Side-chain changes in a minibinder directed at IscA

An arginine on a short helix of the bacterial iron-binding protein IscA marks the site described here: its long, positively charged side chain meets a cluster of polar and acidic groups on a 63-residue minibinder. Binding effects are predictions from computer models of the interface, and neither the structures nor the outcomes were measured.

Target sequence: MQGTTLPVQITERAVARIKQLLARRGKPDAYLRIGVRAGGCSGLEYVMQPEDAPRPNDLQFEHEGLRILIDPKSARILQGTTIDYTGELIGSGFRFHNPNAKRQCGCGTSFSL

Starting binder sequence: LEEEIRRMSFDEQMRGMDELDDDMNRKLEAGEASPADIRRFEREMDLYLNDFERKHMNKPPRQ

In silico complex, binder last:
């Protein structure tokens, strides 16, 4: 019934790093919230953080062993976004690229654990 | 609401959508969301997202 296609593409490197970070936090089975919010830099601010449970309005996906939560607005805005892990020393090492956004700010990715 | 959204900045639109989503979740969690509340949420979120996509995205809005 539901459209269950994950709206973002997450590379193998990004999946591996996310699992590593969740395991370091003692939360290997936590849900991963992926979303966008207003940021201080007038571009999109991307959010990834662990959560214990979905809220009723969340969309849920499974991808390569990750249980992913995305709120409805973020699912539309993030459609087509690629999430990679580059290992760069600046920032979190994750890179979000949304080919459909007119402006993409270099503001950091928030991975709050 | 539609005319207000048209005048909103990027930050105002994002905050508005976040507040709308949070309000719907609170009602659903409390068991207080009526079918009318759900339809209103869907309509208002579509207004926000269609305008946001037109202003800030390279894709045309959904038909």
């Amino acid at each position: 019934m539901q459209g269950t296609t994950l709206p973002v593409q997450i590379t193998e490197r990004a999946v591996a790093r996310i699992k590593q970070l969740l395991a370091r936090r003692g939360k290997p089975d936590a849900y991963l919230r992926i979303g966008v919010r207003a940021g201080g830099c007038s571009g999109l601010e991307y959010v990834m953080q662990p959560e214990d449970a979905p809220r009723p309005n969340d969309l849920q996906f499974e991808h390569e062993g990750l249980r992913i939560l995305i709120d409805p607005k973020s699912a539309r805005i993030l459609q087509g976004t690629t999430i990679d892990y580059t290992g760069e020393l600046i920032g979190s090492g994750f890179r979000f690229h949304n080919p459909n956004a007119k402006r993409q700010c270099g503001c950091g990715t928030s991975f709050s654990l | 609401l539609e005319e207000e959204i048209r005048r909103m900045s990027f930050d105002e639109q994002m905050r508005g959508m976040d507040e709308l989503d949070d309000d719907m979740n609170r009602k659903l969690e409390a068991g207080e969301a009526s079918p009318a509340d759900i339809r209103r949420f869907e309509r208002e979120m579509d207004l926000y997202l269609n305008d946001f996509e037109r202003k800030h995205m390279n894709k045309p809005p959904r038909q």

That arginine, R76, shares its helix with target K73 and I77, and all three face binder helix 3. Binder helix 2 runs from target V36, R37, A38, G43 and L44, past K73, to a loop bearing R55, P56 and N57. The binder's tail follows the target loop around N100 and K102. Each variant is made from, and compared with, the working design, meaning the best one so far. All changes are in the binder.

(1) K59R alters a lysine in the binder's tail that rests against target N100. The change is predicted to be neutral, and the starting sequence remains the working design. Arginine keeps the positive charge but only grazes N100, so its broader tip seems to find no useful partner here.

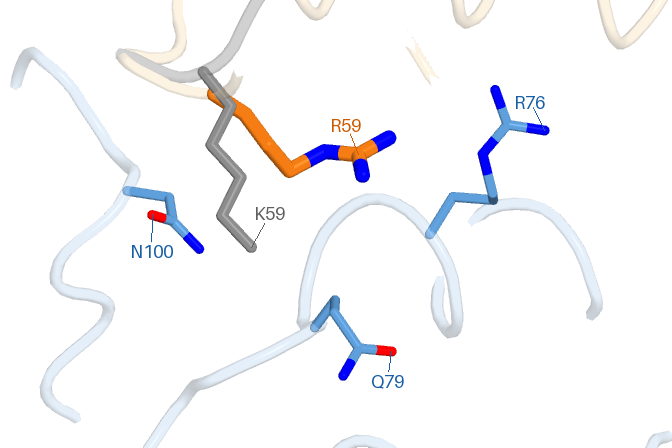
K59R beside target R76, Q79 and N100, with the old side chain in gray, the new one in orange and target residues in blue. Dashes in these pictures mark polar contacts in a single prediction; the text goes by what most predictions agree on, which may be fewer bonds.

(2) L1P replaces the binder's first residue, a loop leucine with no lasting contact to the target. Predicted affinity rises, and this variant becomes the working design. Proline makes no lasting contact either, so the interface does not explain the gain. An effect on the start of the binder's first helix is conceivable, since proline often suits such positions.

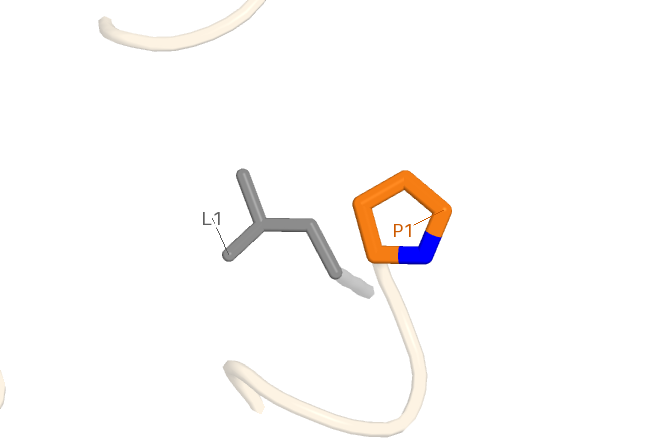
L1P, with no target residue near enough to be shown.

(3) K59R is now made alongside P1, in a model where the lysine has no persistent target partner. This time the change is predicted to improve binding, and the working design becomes L1P/K59R. The arginine also lacks a persistent partner, leaving the benefit unexplained by contacts. Given variant 1, its value may depend on the background or on variation between models.

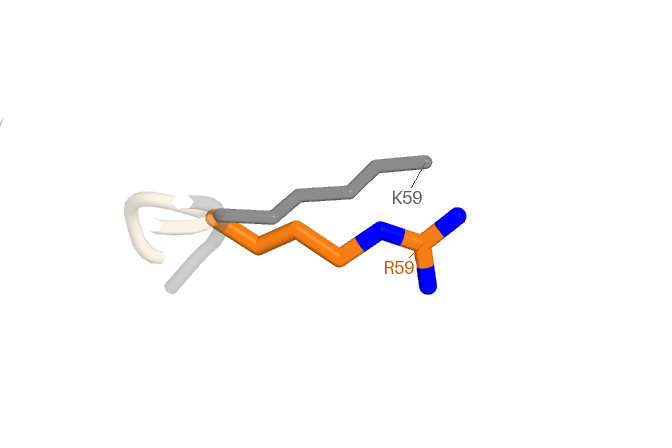
K59R in the L1P background, with no target residue within drawing range.

(4) M14Y changes a helix 2 methionine that lies against target V36, R37, A38 and L44. It is predicted to weaken binding and is not kept. Tyrosine retains the contacts with V36, R37 and A38, reaches target K73 and I77, and hydrogen-bonds to S74 and the V36 backbone, but it loses L44. A flexible, nonpolar side chain probably fits this surface better than a rigid ring, and the added hydrogen bonds do not appear to compensate.

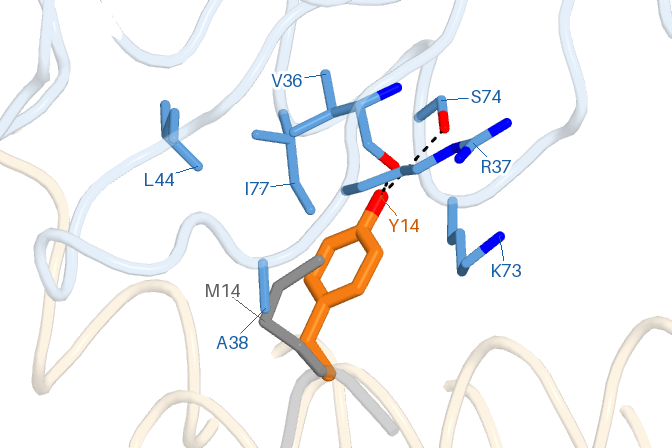
M14Y among target V36, R37, A38, L44, K73, S74 and I77.

(5) L49Y affects helix 3, where leucine sits against target K73, R76 and I77. Predicted affinity falls, so leucine stays. Tyrosine still touches R76 and I77 but no longer K73. Binder N50 also loses its hydrogen bond to R76, and binder E53 its salt bridge to the same residue. The larger ring likely disturbs the polar network around the arginine, despite some new contacts from helix 2.

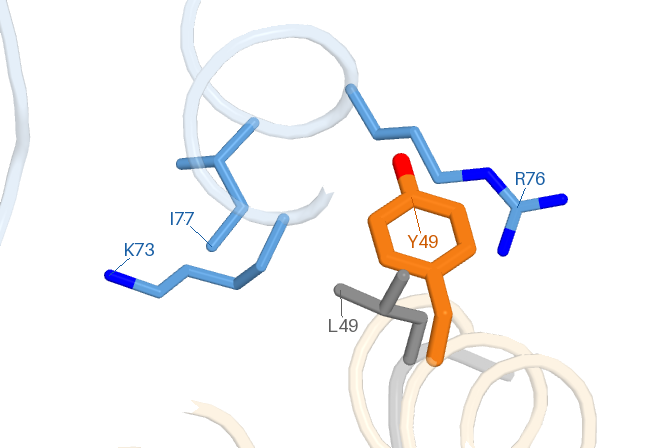
L49Y facing target K73, R76 and I77.

(6) F10R substitutes the helix 2 phenylalanine that covers target G43 and L44. The change is predicted to be strongly deleterious and is discarded. The binder adopts a different placement, in which the arginine makes only glancing contact with target C41. Glycine leaves the backbone exposed and leucine offers a hydrophobic surface, a combination that plausibly suits a flat aromatic ring much better than a charged group.

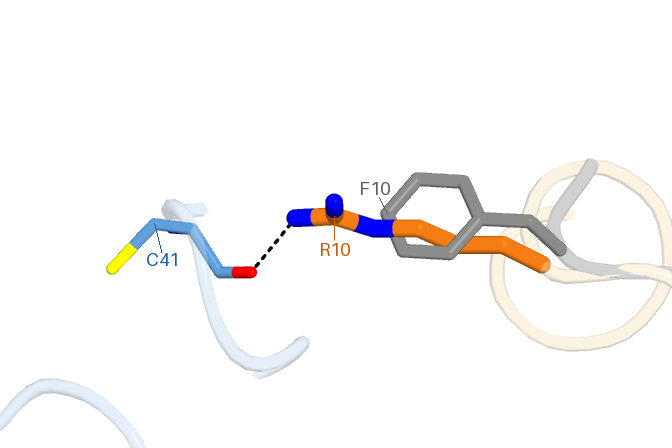
F10R near target C41, with the previous binder superimposed on the variant's placement.

(7) D18M removes a helix 2 aspartate that forms a salt bridge with target K73, touches R37 and hydrogen-bonds to the A38 backbone. Predicted affinity falls sharply, and D18 is retained. Methionine merely brushes K73 and can reproduce neither polar interaction. Farther along the helix, binder E29 loses its salt bridge to target R55. The site between two basic target residues appears to call for a carboxylate.

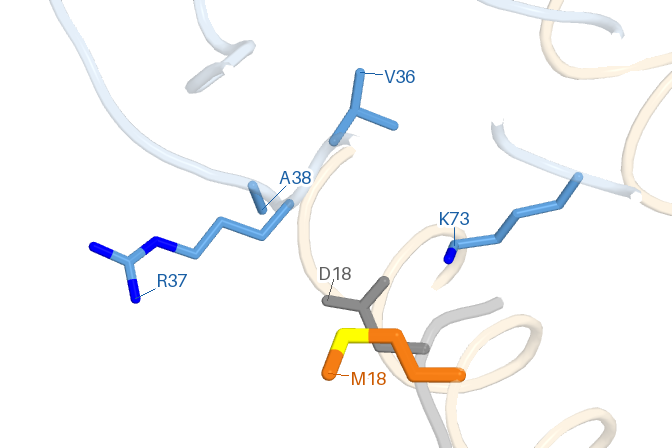
D18M with target V36, R37, A38 and K73.

(8) E53D shortens the helix 3 glutamate that lies along target R76 and pairs with its charge. Binding is predicted to weaken greatly, and the working design is unchanged. Aspartate keeps the salt bridge, but the binder moves on the target. Binder F10 leaves G43, M14 leaves A38, and D22 loses its salt bridge to R55, while F10 and M14 find other partners. Reaching R76 with a shorter side chain may pull helix 2 out of position.

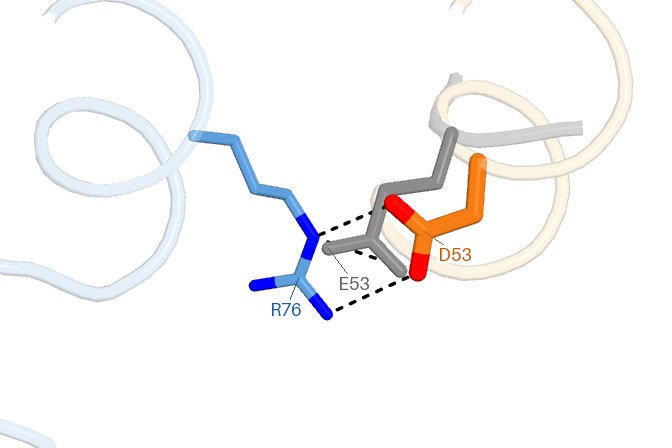
E53D and target R76, with the previous binder overlaid on the variant's placement.

(9) F41L exchanges a helix 3 phenylalanine that contacts target N57. Predicted affinity is essentially unchanged, and the variant is not adopted. Leucine has no consistent target contact, but binder M24 now meets N57. That replacement may offset the loss, suggesting that the ring itself is dispensable.

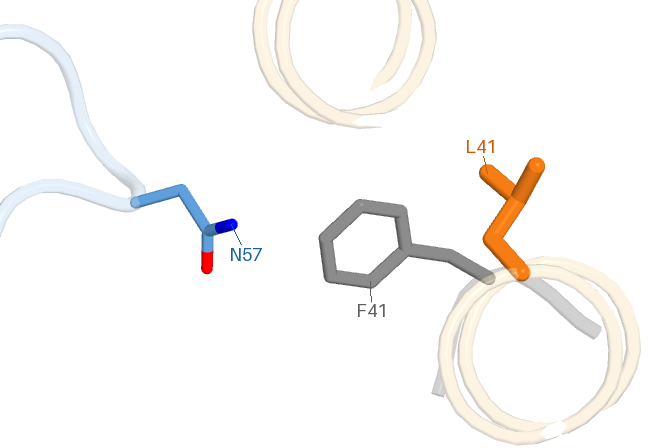
F41L near target N57.

(10) N25E puts an acid in place of a helix 2 asparagine that leans on target R55 and hydrogen-bonds to the N57 backbone. It is predicted to impair binding and is set aside. Glutamate forms a salt bridge with R55, but the backbone hydrogen bond disappears, as do the salt bridges from binder D22 and E29 to R55. The new acid seems to compete for an arginine that already has partners.

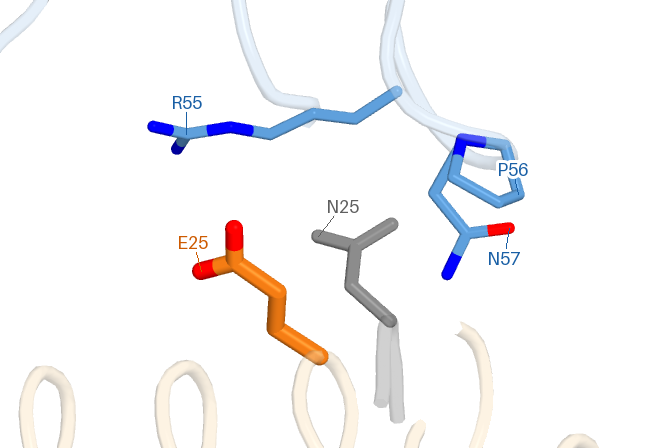
N25E alongside target R55, P56 and N57.

(11) L28M changes a helix 2 leucine in contact with target P56. The predicted effect is neutral, so the working design keeps leucine. Methionine touches both P56 and N57, while in the tail binder N58 gains a hydrogen bond to the A101 backbone and M57 loses contact with I77. This edge of the interface apparently accepts either nonpolar side chain.

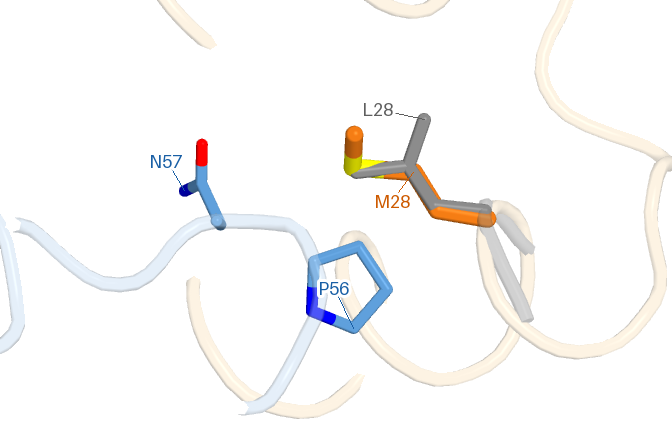
L28M next to target P56 and N57.

(12) H56F replaces a histidine at the end of helix 3, whose backbone hydrogen-bonds to the backbone of target K102. The change is predicted neither to strengthen nor to weaken binding appreciably, and H56 remains. Phenylalanine preserves that bond, although binder R54 loses its own backbone link to K102. The tolerance probably reflects an interaction that does not involve the side chain.

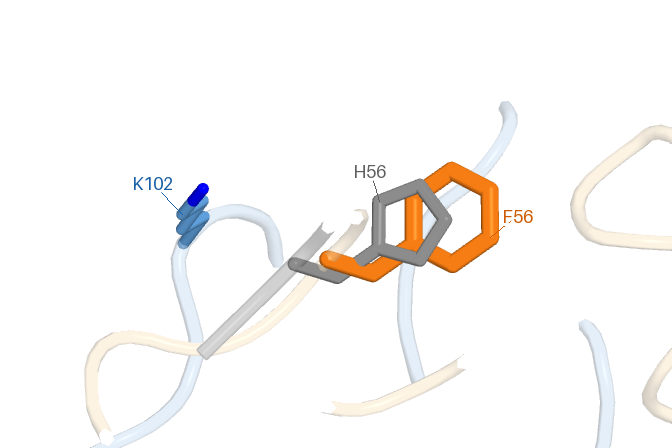
H56F beside target K102.

(13) D18K reverses the charge of the aspartate that engages target K73, R37 and the A38 backbone. Predicted affinity drops steeply, and the change is rejected. The binder cannot be placed reliably, so no new contacts can be assigned. Repulsion from K73 and R37 is plausible, but neutral methionine also fared very poorly, which points to loss of the carboxylate as the shared cause.

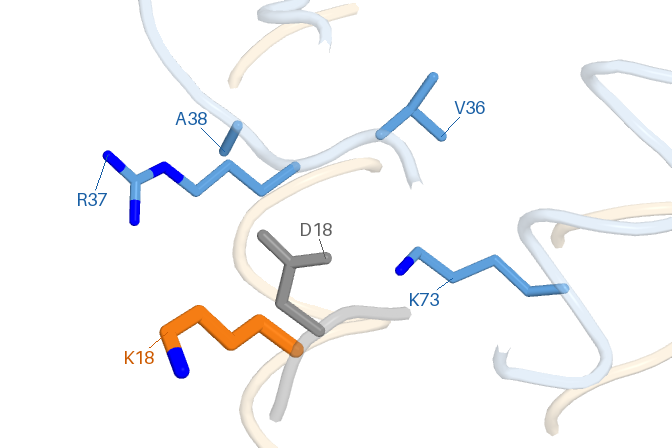
D18K superimposed on the working design's placement, with target V36, R37, A38 and K73.

(14) M14P revisits the methionine resting on target V36, R37, A38 and L44. It is predicted to impair binding severely, and methionine is kept. The models give no dependable arrangement of the complex. Proline lacks the backbone hydrogen-bond donor needed within a helix and has little reach, so it probably distorts helix 2 while leaving this surface uncovered.

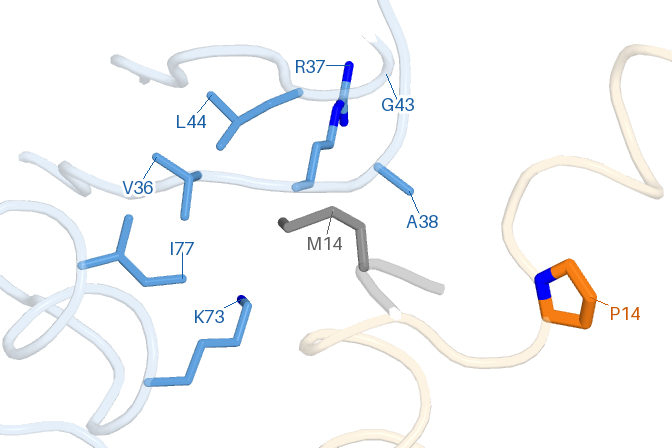
M14P overlaid on the working design's placement, near target V36, R37, A38, L44 and I77.

(15) M57E introduces a charge in the binder's tail, where methionine contacts target I77 and N100. The change is predicted to be highly deleterious and is not carried forward. Glutamate only skims target R76, I77, N98, N100 and K102, and binder R54 loses its backbone hydrogen bond to K102. Although basic residues are close, no salt bridge forms, and a hydrophobic contact with I77 seems to be given up for little return.

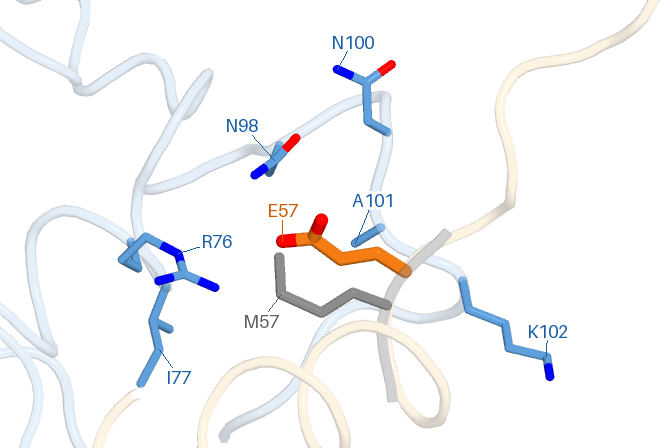
M57E among target R76, I77, N98, N100, A101 and K102.

(16) D21N converts to an amide the helix 2 aspartate that hydrogen-bonds to target N57 and lies close to the acidic D71. It is predicted to strengthen binding and joins the working design. Asparagine keeps the hydrogen bond without placing a negative charge beside D71, and relief of that repulsion is the likely benefit. Binder D11 also gains contact with A38, and L28 with N57. Binder R54 loses its backbone bond to K102, as in variants 12 and 15, so that bond does not track the outcome.

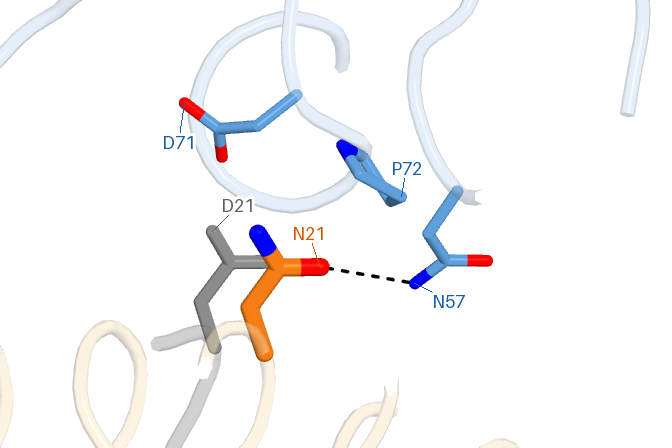
D21N with target N57, D71 and P72.

The best design overall is L1P/D21N/K59R. Its predicted binding is much stronger than that of the starting design, and its interface is modelled with confidence. In this model binder R59 touches target N100 and hydrogen-bonds to the R76 backbone, although neither contact was evident when the change was adopted.

Final binder sequence: PEEEIRRMSFDEQMRGMDELNDDMNRKLEAGEASPADIRRFEREMDLYLNDFERKHMNRPPRQ

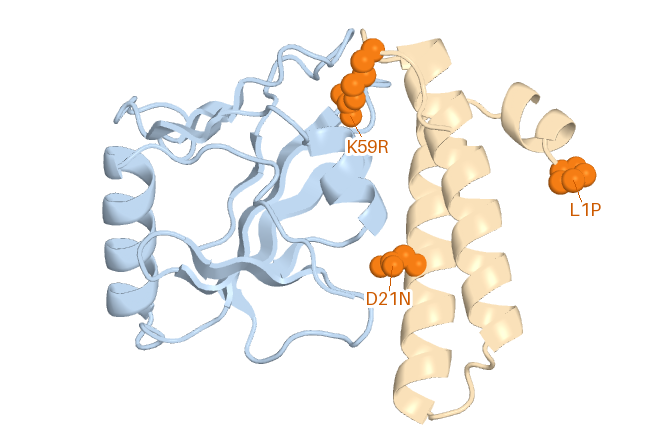
The final complex, with the target in pale blue, the binder in pale orange and side chains that differ from the start as orange spheres.

Against this site, the predictions favor nonpolar anchors combined with precisely placed acids. The anchors are binder F10 over target G43 and L44, the flexible M14 across V36 to A38, the compact L49 against K73, R76 and I77, and M57 between I77 and N100. Binder position 18 needs an acid for target K73, and position 53 needs the reach of glutamate for R76. Neutral amides are favored at positions 21 and 25, where they hydrogen-bond to target N57, leaving R55 to binder D22 and E29. Positions 28, 41 and 56 tolerate the replacements tried, while P1 and R59 are favored for less clear reasons.

The predictions argue against charges at positions 10 and 57, tyrosine at 14 or 49, proline within helix 2, and an acid near target D71. They also disfavor adding a hydrogen bond or salt bridge at the expense of contacts already in place.